Mutational analysis of a nanobody against a bacterial DUF1579 domain-containing protein

The site on this bacterial DUF1579 domain-containing protein poses a mixed chemical problem. Its strands present aromatic and aliphatic side chains among charged and hydroxyl groups, so a binder must cover hydrophobic surface without stranding polar atoms. All structures and binding outcomes here are predicted by computation, not measured in a laboratory.

Target sequence: MITLLFTTSLVQASQTPACNTEQHRAFDFWLGNWQVFKADGSLAGSNRISLAQNGCVLTEQYRTPGGFNGQSLNMFDSNRGLWHQTWVDNSGSLLLLEGNIVDNDMLLSGAITTAEGEVQQQRIRWTPNQDGSIRQHWQAQMADGNWVTLFDGLYKKVADHNKEGN

Starting nanobody (VHH) sequence: QVQLVESGGGLVQAGGSLRLSCAASGLTISRYALGWFRQAPGKEREFVAAIDIDGRTDYADSVKGRFTISRDNSKNTQYLQMNSLKPEDTAVYYCAAGRGGGGGGRYAFLYWGQGTQVTVSS

Numbering is sequential along each chain, not by an antibody scheme, and residues belong to the binder unless labelled as the target's. Initially, the third binding loop, CDR3, lays a run of glycines (G100 to G105) across the site and sets R106 among target aromatics. CDR2 and the framework add further contacts. Each round mutates the working design, meaning the best so far.

Round 1. G100F and G104N, both in CDR3, weaken predicted binding. The G100 backbone originally hydrogen-bonds to target S91 and S93, and that of G104 to target Y62. Side chains may restrict the loop shapes that allow these bonds, but the variant cannot be placed reliably, and the starting design is kept.

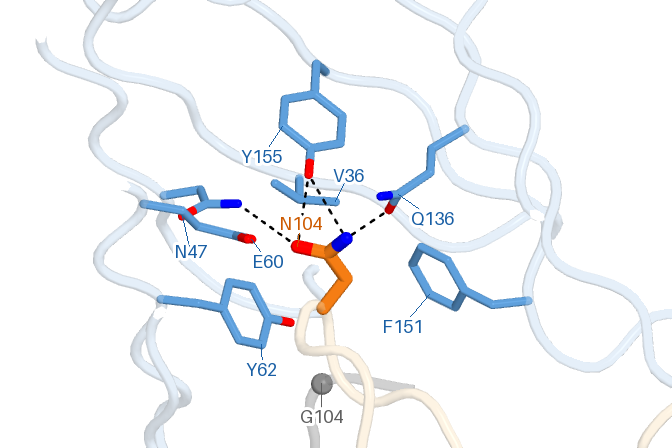
G104N near target E60, Y62 and F151, with the old side chain gray, the new one orange and target residues blue. Here and below, any dashes link polar atoms that lie close in one sampled model; the text follows the consensus of the predictions, so the two can differ.

Round 2. With R56N in CDR2 and G101I in CDR3, the nanobody is less likely to bind, by the model. R56 rests against target G66 and G67 and hydrogen-bonds to the backbone of the former, while G101 grazes target F68. Asparagine may lack arginine's reach, although the new contacts are uncertain.

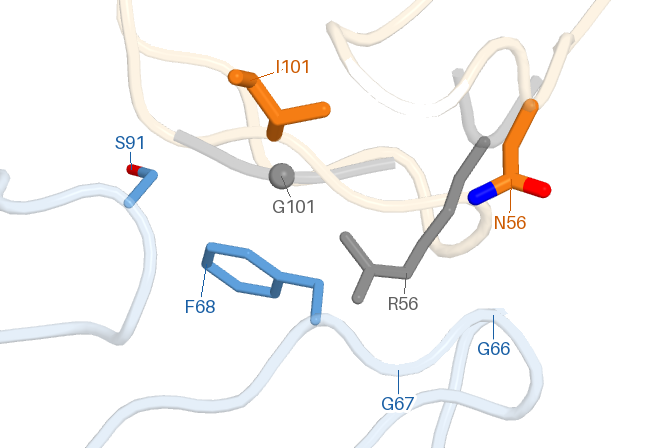
R56N and G101I with target G66, G67, F68 and S91.

Round 3. G103F in CDR3 leaves predicted binding about the same and is not retained. The glycine lightly brushes target A44, G45, Y62 and T64, and the phenylalanine only skims target F151. The ring apparently buries too little to help, even though binder K64 also loses its like-charge proximity to target K38.

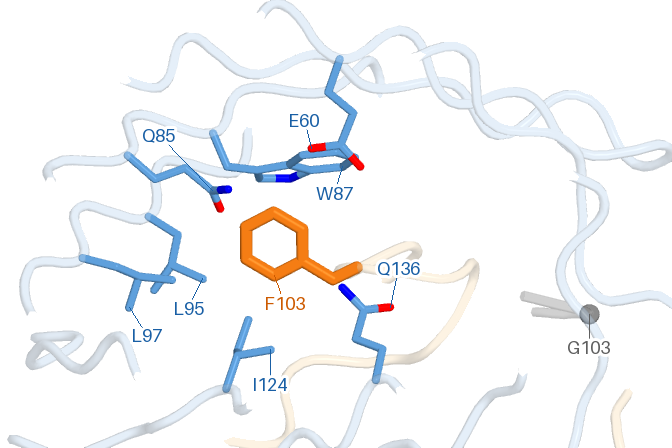
G103F with target E60, Q85 and W87, the old binder overlaid on the new pose.

Round 4. G101F and L110S in CDR3 give weaker predicted binding. L110 normally lies against target I112 and T114, and a small, polar serine would probably cover this patch poorly. No dependable pose emerges, and the ring added at position 101 could equally be responsible.

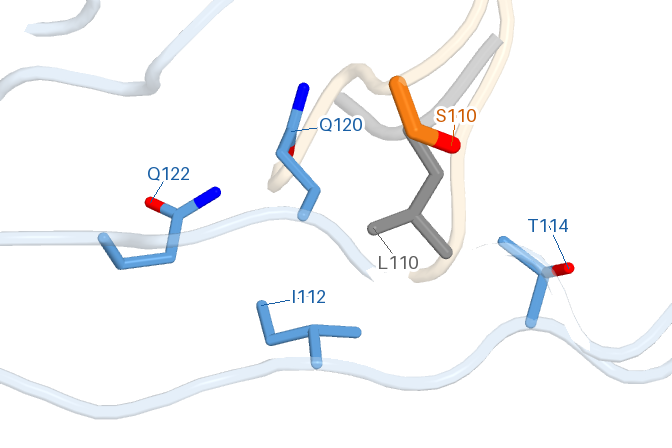
L110S with target I112, T114, Q120 and Q122.

Round 5. R56K and D58E in CDR2 make binding less likely in the model. R56 bonds to the backbone of target G66, and D58 forms a salt bridge with target K38. Both mutations preserve charge, which suggests that side-chain length or shape matters at one position at least, though the variant's placement is unresolved.

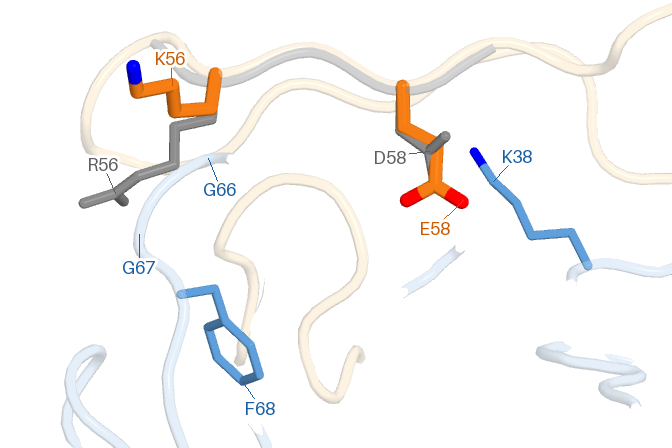
R56K and D58E overlaid on the earlier pose, with target K38, G66, G67 and F68.

Round 6. G105R in CDR3 makes predicted binding much weaker. G105 sits at the edge of contact with target W138, L150 and F151. A long, charged side chain may fit badly beside this hydrophobic group or distort the loop, but there is no trustworthy pose to tell which.

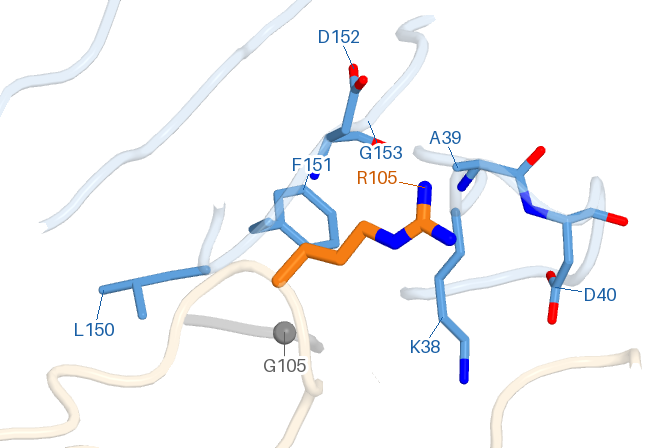
G105R overlaid on the earlier pose, with target K38, D40, L150 and F151.

Round 7. R99E and F109L in CDR3 leave the nanobody far less likely to bind, by the model. R99 makes marginal contact with target S91 and S93, and the F109 backbone bonds to target Q120. Leucine could in principle keep that bond, but without a clear pose or single mutants, charge reversal and ring loss cannot be separated.

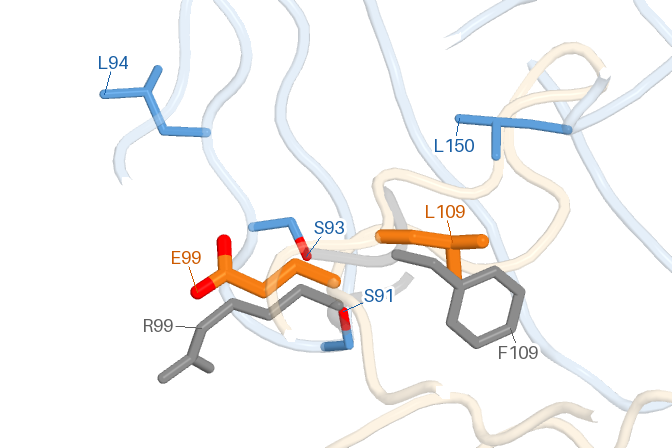
R99E and F109L with target S91, S93, L94 and L150.

Round 8. D58Q in CDR2 weakens predicted binding. A neutral amide cannot reproduce the aspartate's salt bridge with target K38, and its own contacts are undetermined. Together with round 5, this suggests a preference for a short carboxylate.

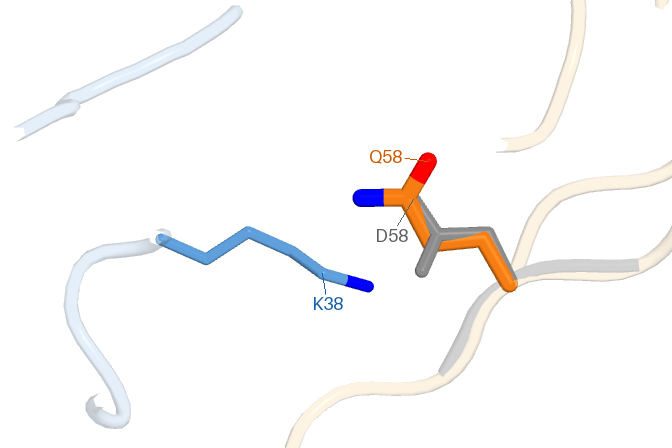
D58Q overlaid on the earlier pose, with target K38.

Round 9. After G101W and G102E in CDR3, predicted binding is much weaker. Both glycines graze target F68, and G102 also brushes target T64. The model settles on no firm arrangement, and the added bulk or charge may keep the loop from lying close to the surface.

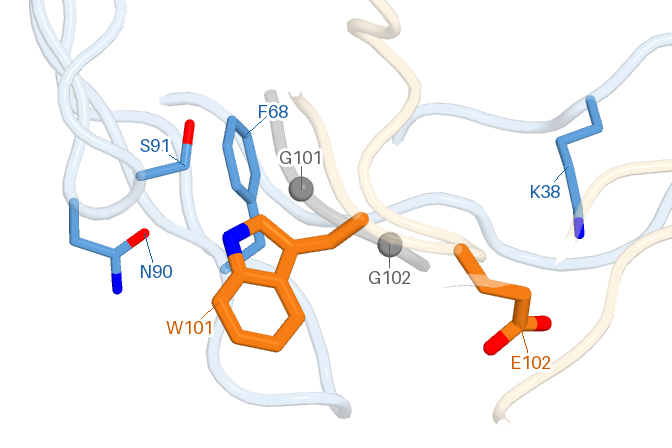
G101W and G102E with target K38, F68, N90 and S91.

Round 10. R56F in CDR2 and G100Q in CDR3 sharply lower the modelled likelihood of binding. A phenyl ring cannot donate arginine's hydrogen bond to target G66, and glutamine may disturb the backbone that meets target S91 and S93. Both explanations are tentative because the new pose is unreliable.

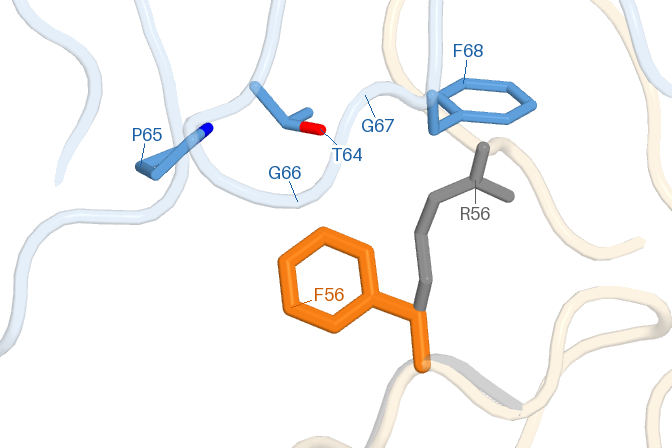
R56F overlaid on the earlier pose, with target T64 through F68.

Round 11. G26N in CDR1 yields weaker predicted binding. G26 has only a glancing contact with target E116, and the variant cannot be positioned with confidence. The contacts do not explain this loss.

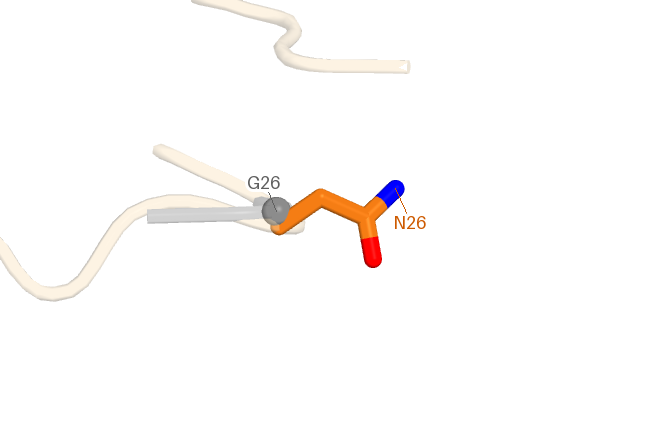
G26N overlaid on the earlier pose, with no target residue near enough to draw.

Round 12. I53R in CDR2 and R99K in CDR3 make predicted binding much stronger, and both enter the working design. Where R99 only brushes target S91 and S93, K99 packs against both and hydrogen-bonds to the target S91 backbone. I53 has no steady contact, whereas R53 just reaches target N90 and S91. Elsewhere, the G102 backbone gains bonds to target T64 and G66, and G103 to target K38, while G100 loses its bond to target S93. The glycine run seems better seated, but neither mutation can be credited alone.

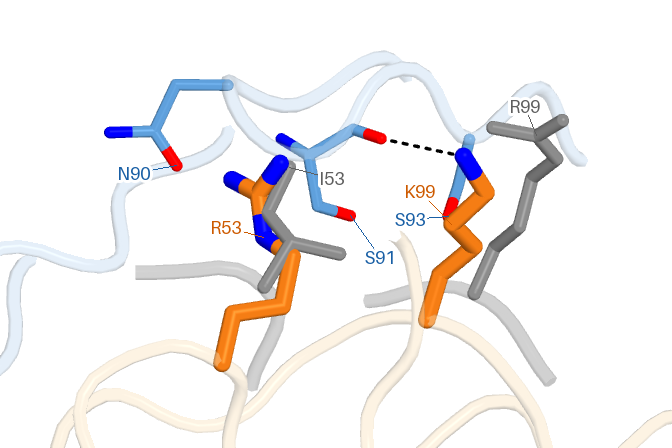
I53R and R99K with target N90, S91 and S93.

Round 13. L110F in CDR3 leaves the modelled likelihood of binding essentially unchanged, so leucine stays. L110 contacts target I112, T114 and Q120, whereas phenylalanine keeps only the first. Hydrophobic cover of target I112 may be this position's main contribution.

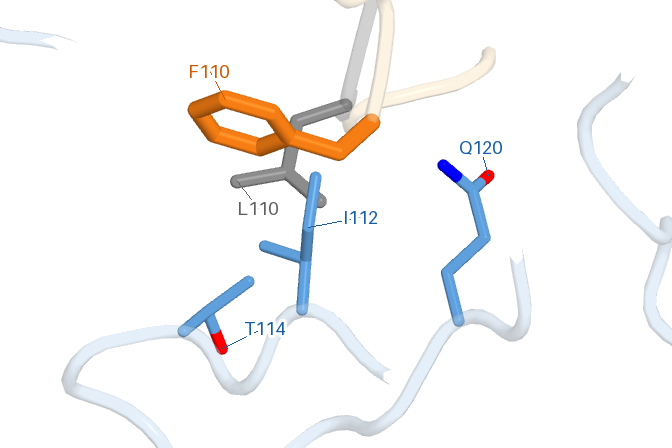
L110F with target I112, T114 and Q120.

Round 14. With Y59H in CDR2 and G105D in CDR3, predicted binding is much weaker. Position 59 grazes target D40 either way. Unlike the loosely touching glycine, D105 packs against target Y62 and F151 and hydrogen-bonds to the tyrosine. However, G102 loses its bonds to target T64 and G66, and D58 comes near the like-charged target D40. The new contacts may come at the cost of displacing the loop and partly burying a charge.

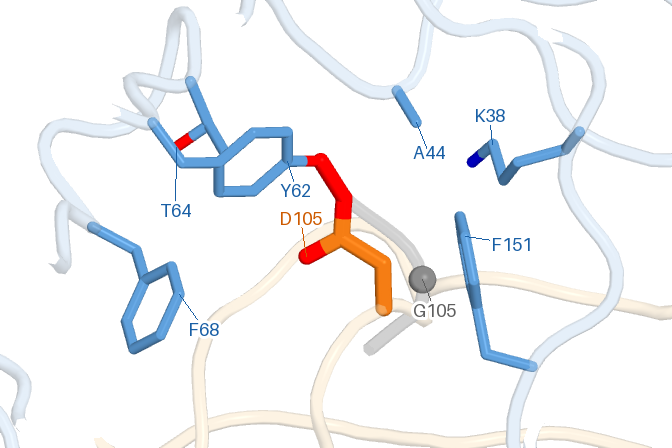
G105D with target K38, Y62, T64 and F151.

Round 15. A108L in CDR3 strengthens predicted binding and joins the working design. Alanine contacts target W138 alone, while leucine spans target W138 and I112. The larger aliphatic group probably fills hydrophobic space between them, outweighing the contacts that L110 loses with target T114 and Q120.

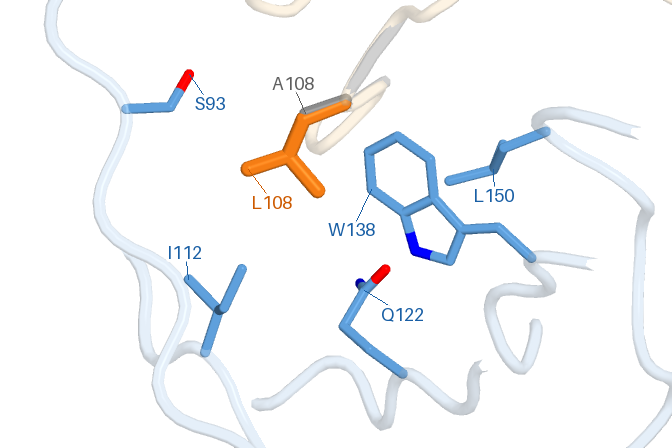
A108L with target I112, Q122, W138 and L150.

Round 16. G100A and G103L in CDR3 make the design less likely to bind, by the model. A100 preserves the backbone bond to target S91, but L103 trades the backbone bond to target K38 for packing against target G66. G102 loses its bonds to target T64 and G66, as does W112 to target Q120. Since G103F is neutral before the G102 and G103 bonds form, the cost may lie in disrupting them.

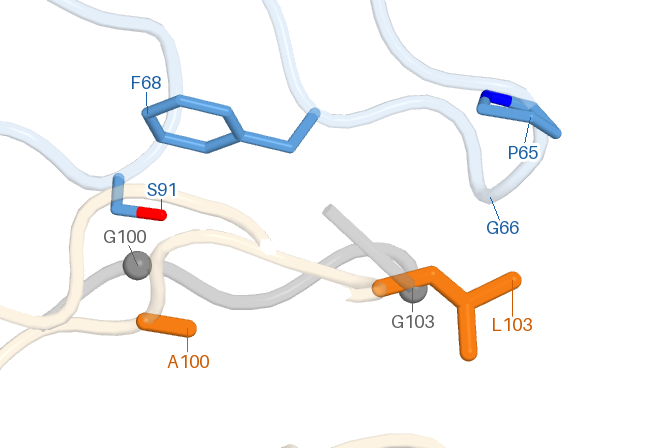
G100A and G103L with target P65, G66, F68 and S91.

Round 17. D58T in CDR2 and R106G in CDR3 greatly weaken predicted binding. T58 still contacts target K38, with a hydrogen bond replacing the salt bridge. R106 lies against target Y62, W87 and F151, whereas glycine only skims target W138, L150 and F151, and the pose shifts. Arginine's long chain and flat cationic group suit aromatic surroundings, so its removal plausibly contributes, although the two effects are not separated.

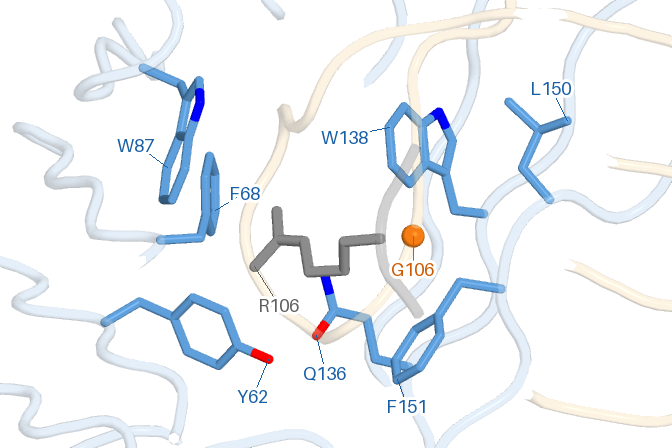
R106G with target Y62, W87, W138 and F151.

Round 18. G101K in CDR3 makes binding far less likely in the model. Glycine lightly touches target T64 and F68, and lysine packs against the latter. However, G102 again loses its bonds to target T64 and G66, and R56 no longer packs against target G66. The added side chain appears to pull the neighbouring backbone out of position.

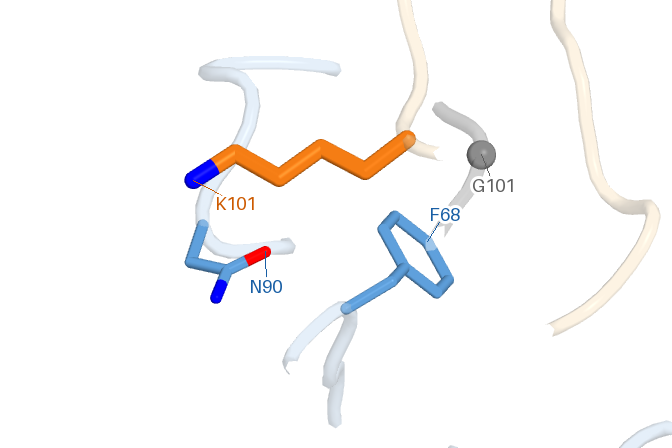
G101K with target F68 and N90.

The best design overall comes from round 15 and carries I53R, R99K and A108L. Its predicted binding is much stronger than that of the starting nanobody, and its interface is modelled with confidence.

Final sequence: QVQLVESGGGLVQAGGSLRLSCAASGLTISRYALGWFRQAPGKEREFVAAIDRDGRTDYADSVKGRFTISRDNSKNTQYLQMNSLKPEDTAVYYCAAGKGGGGGGRYLFLYWGQGTQVTVSS

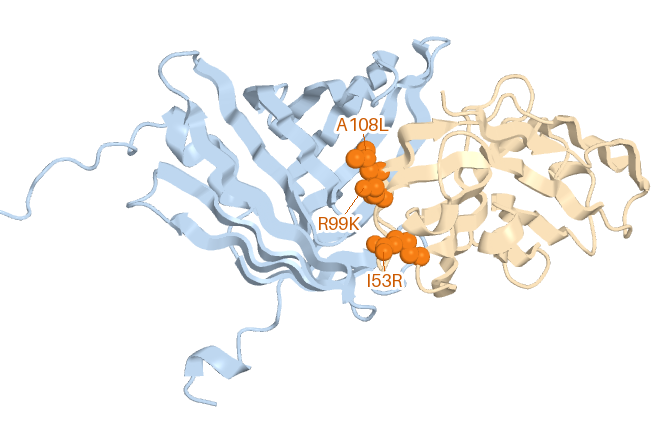
The final complex, with the target pale blue, the binder pale orange and the side chains of I53R, R99K and A108L as orange spheres.

The predictions favor a binder whose CDR3 meets the target's polar groups largely through backbone hydrogen bonds: G100 to target S91, G102 to target T64 and G66, and G103 to target K38. They favor K99 beside target S91, tested only together with R53. The hydrophobic surface suits larger side chains, with R106 against target Y62, W87 and F151, L108 between target I112 and W138, and leucine or phenylalanine at 110. In CDR2, they favor keeping R56 at target G66 and D58 opposite target K38. Y111 and framework F37, R45 and W112 also supply contacts, though alternatives there are untested.

The predictions argue against neutralizing D58, replacing G26 with asparagine, or adding side chains to the glycine run, particularly charged ones at 101 and 105. Along this run, new side-chain packing is not predicted to repay lost backbone hydrogen bonds.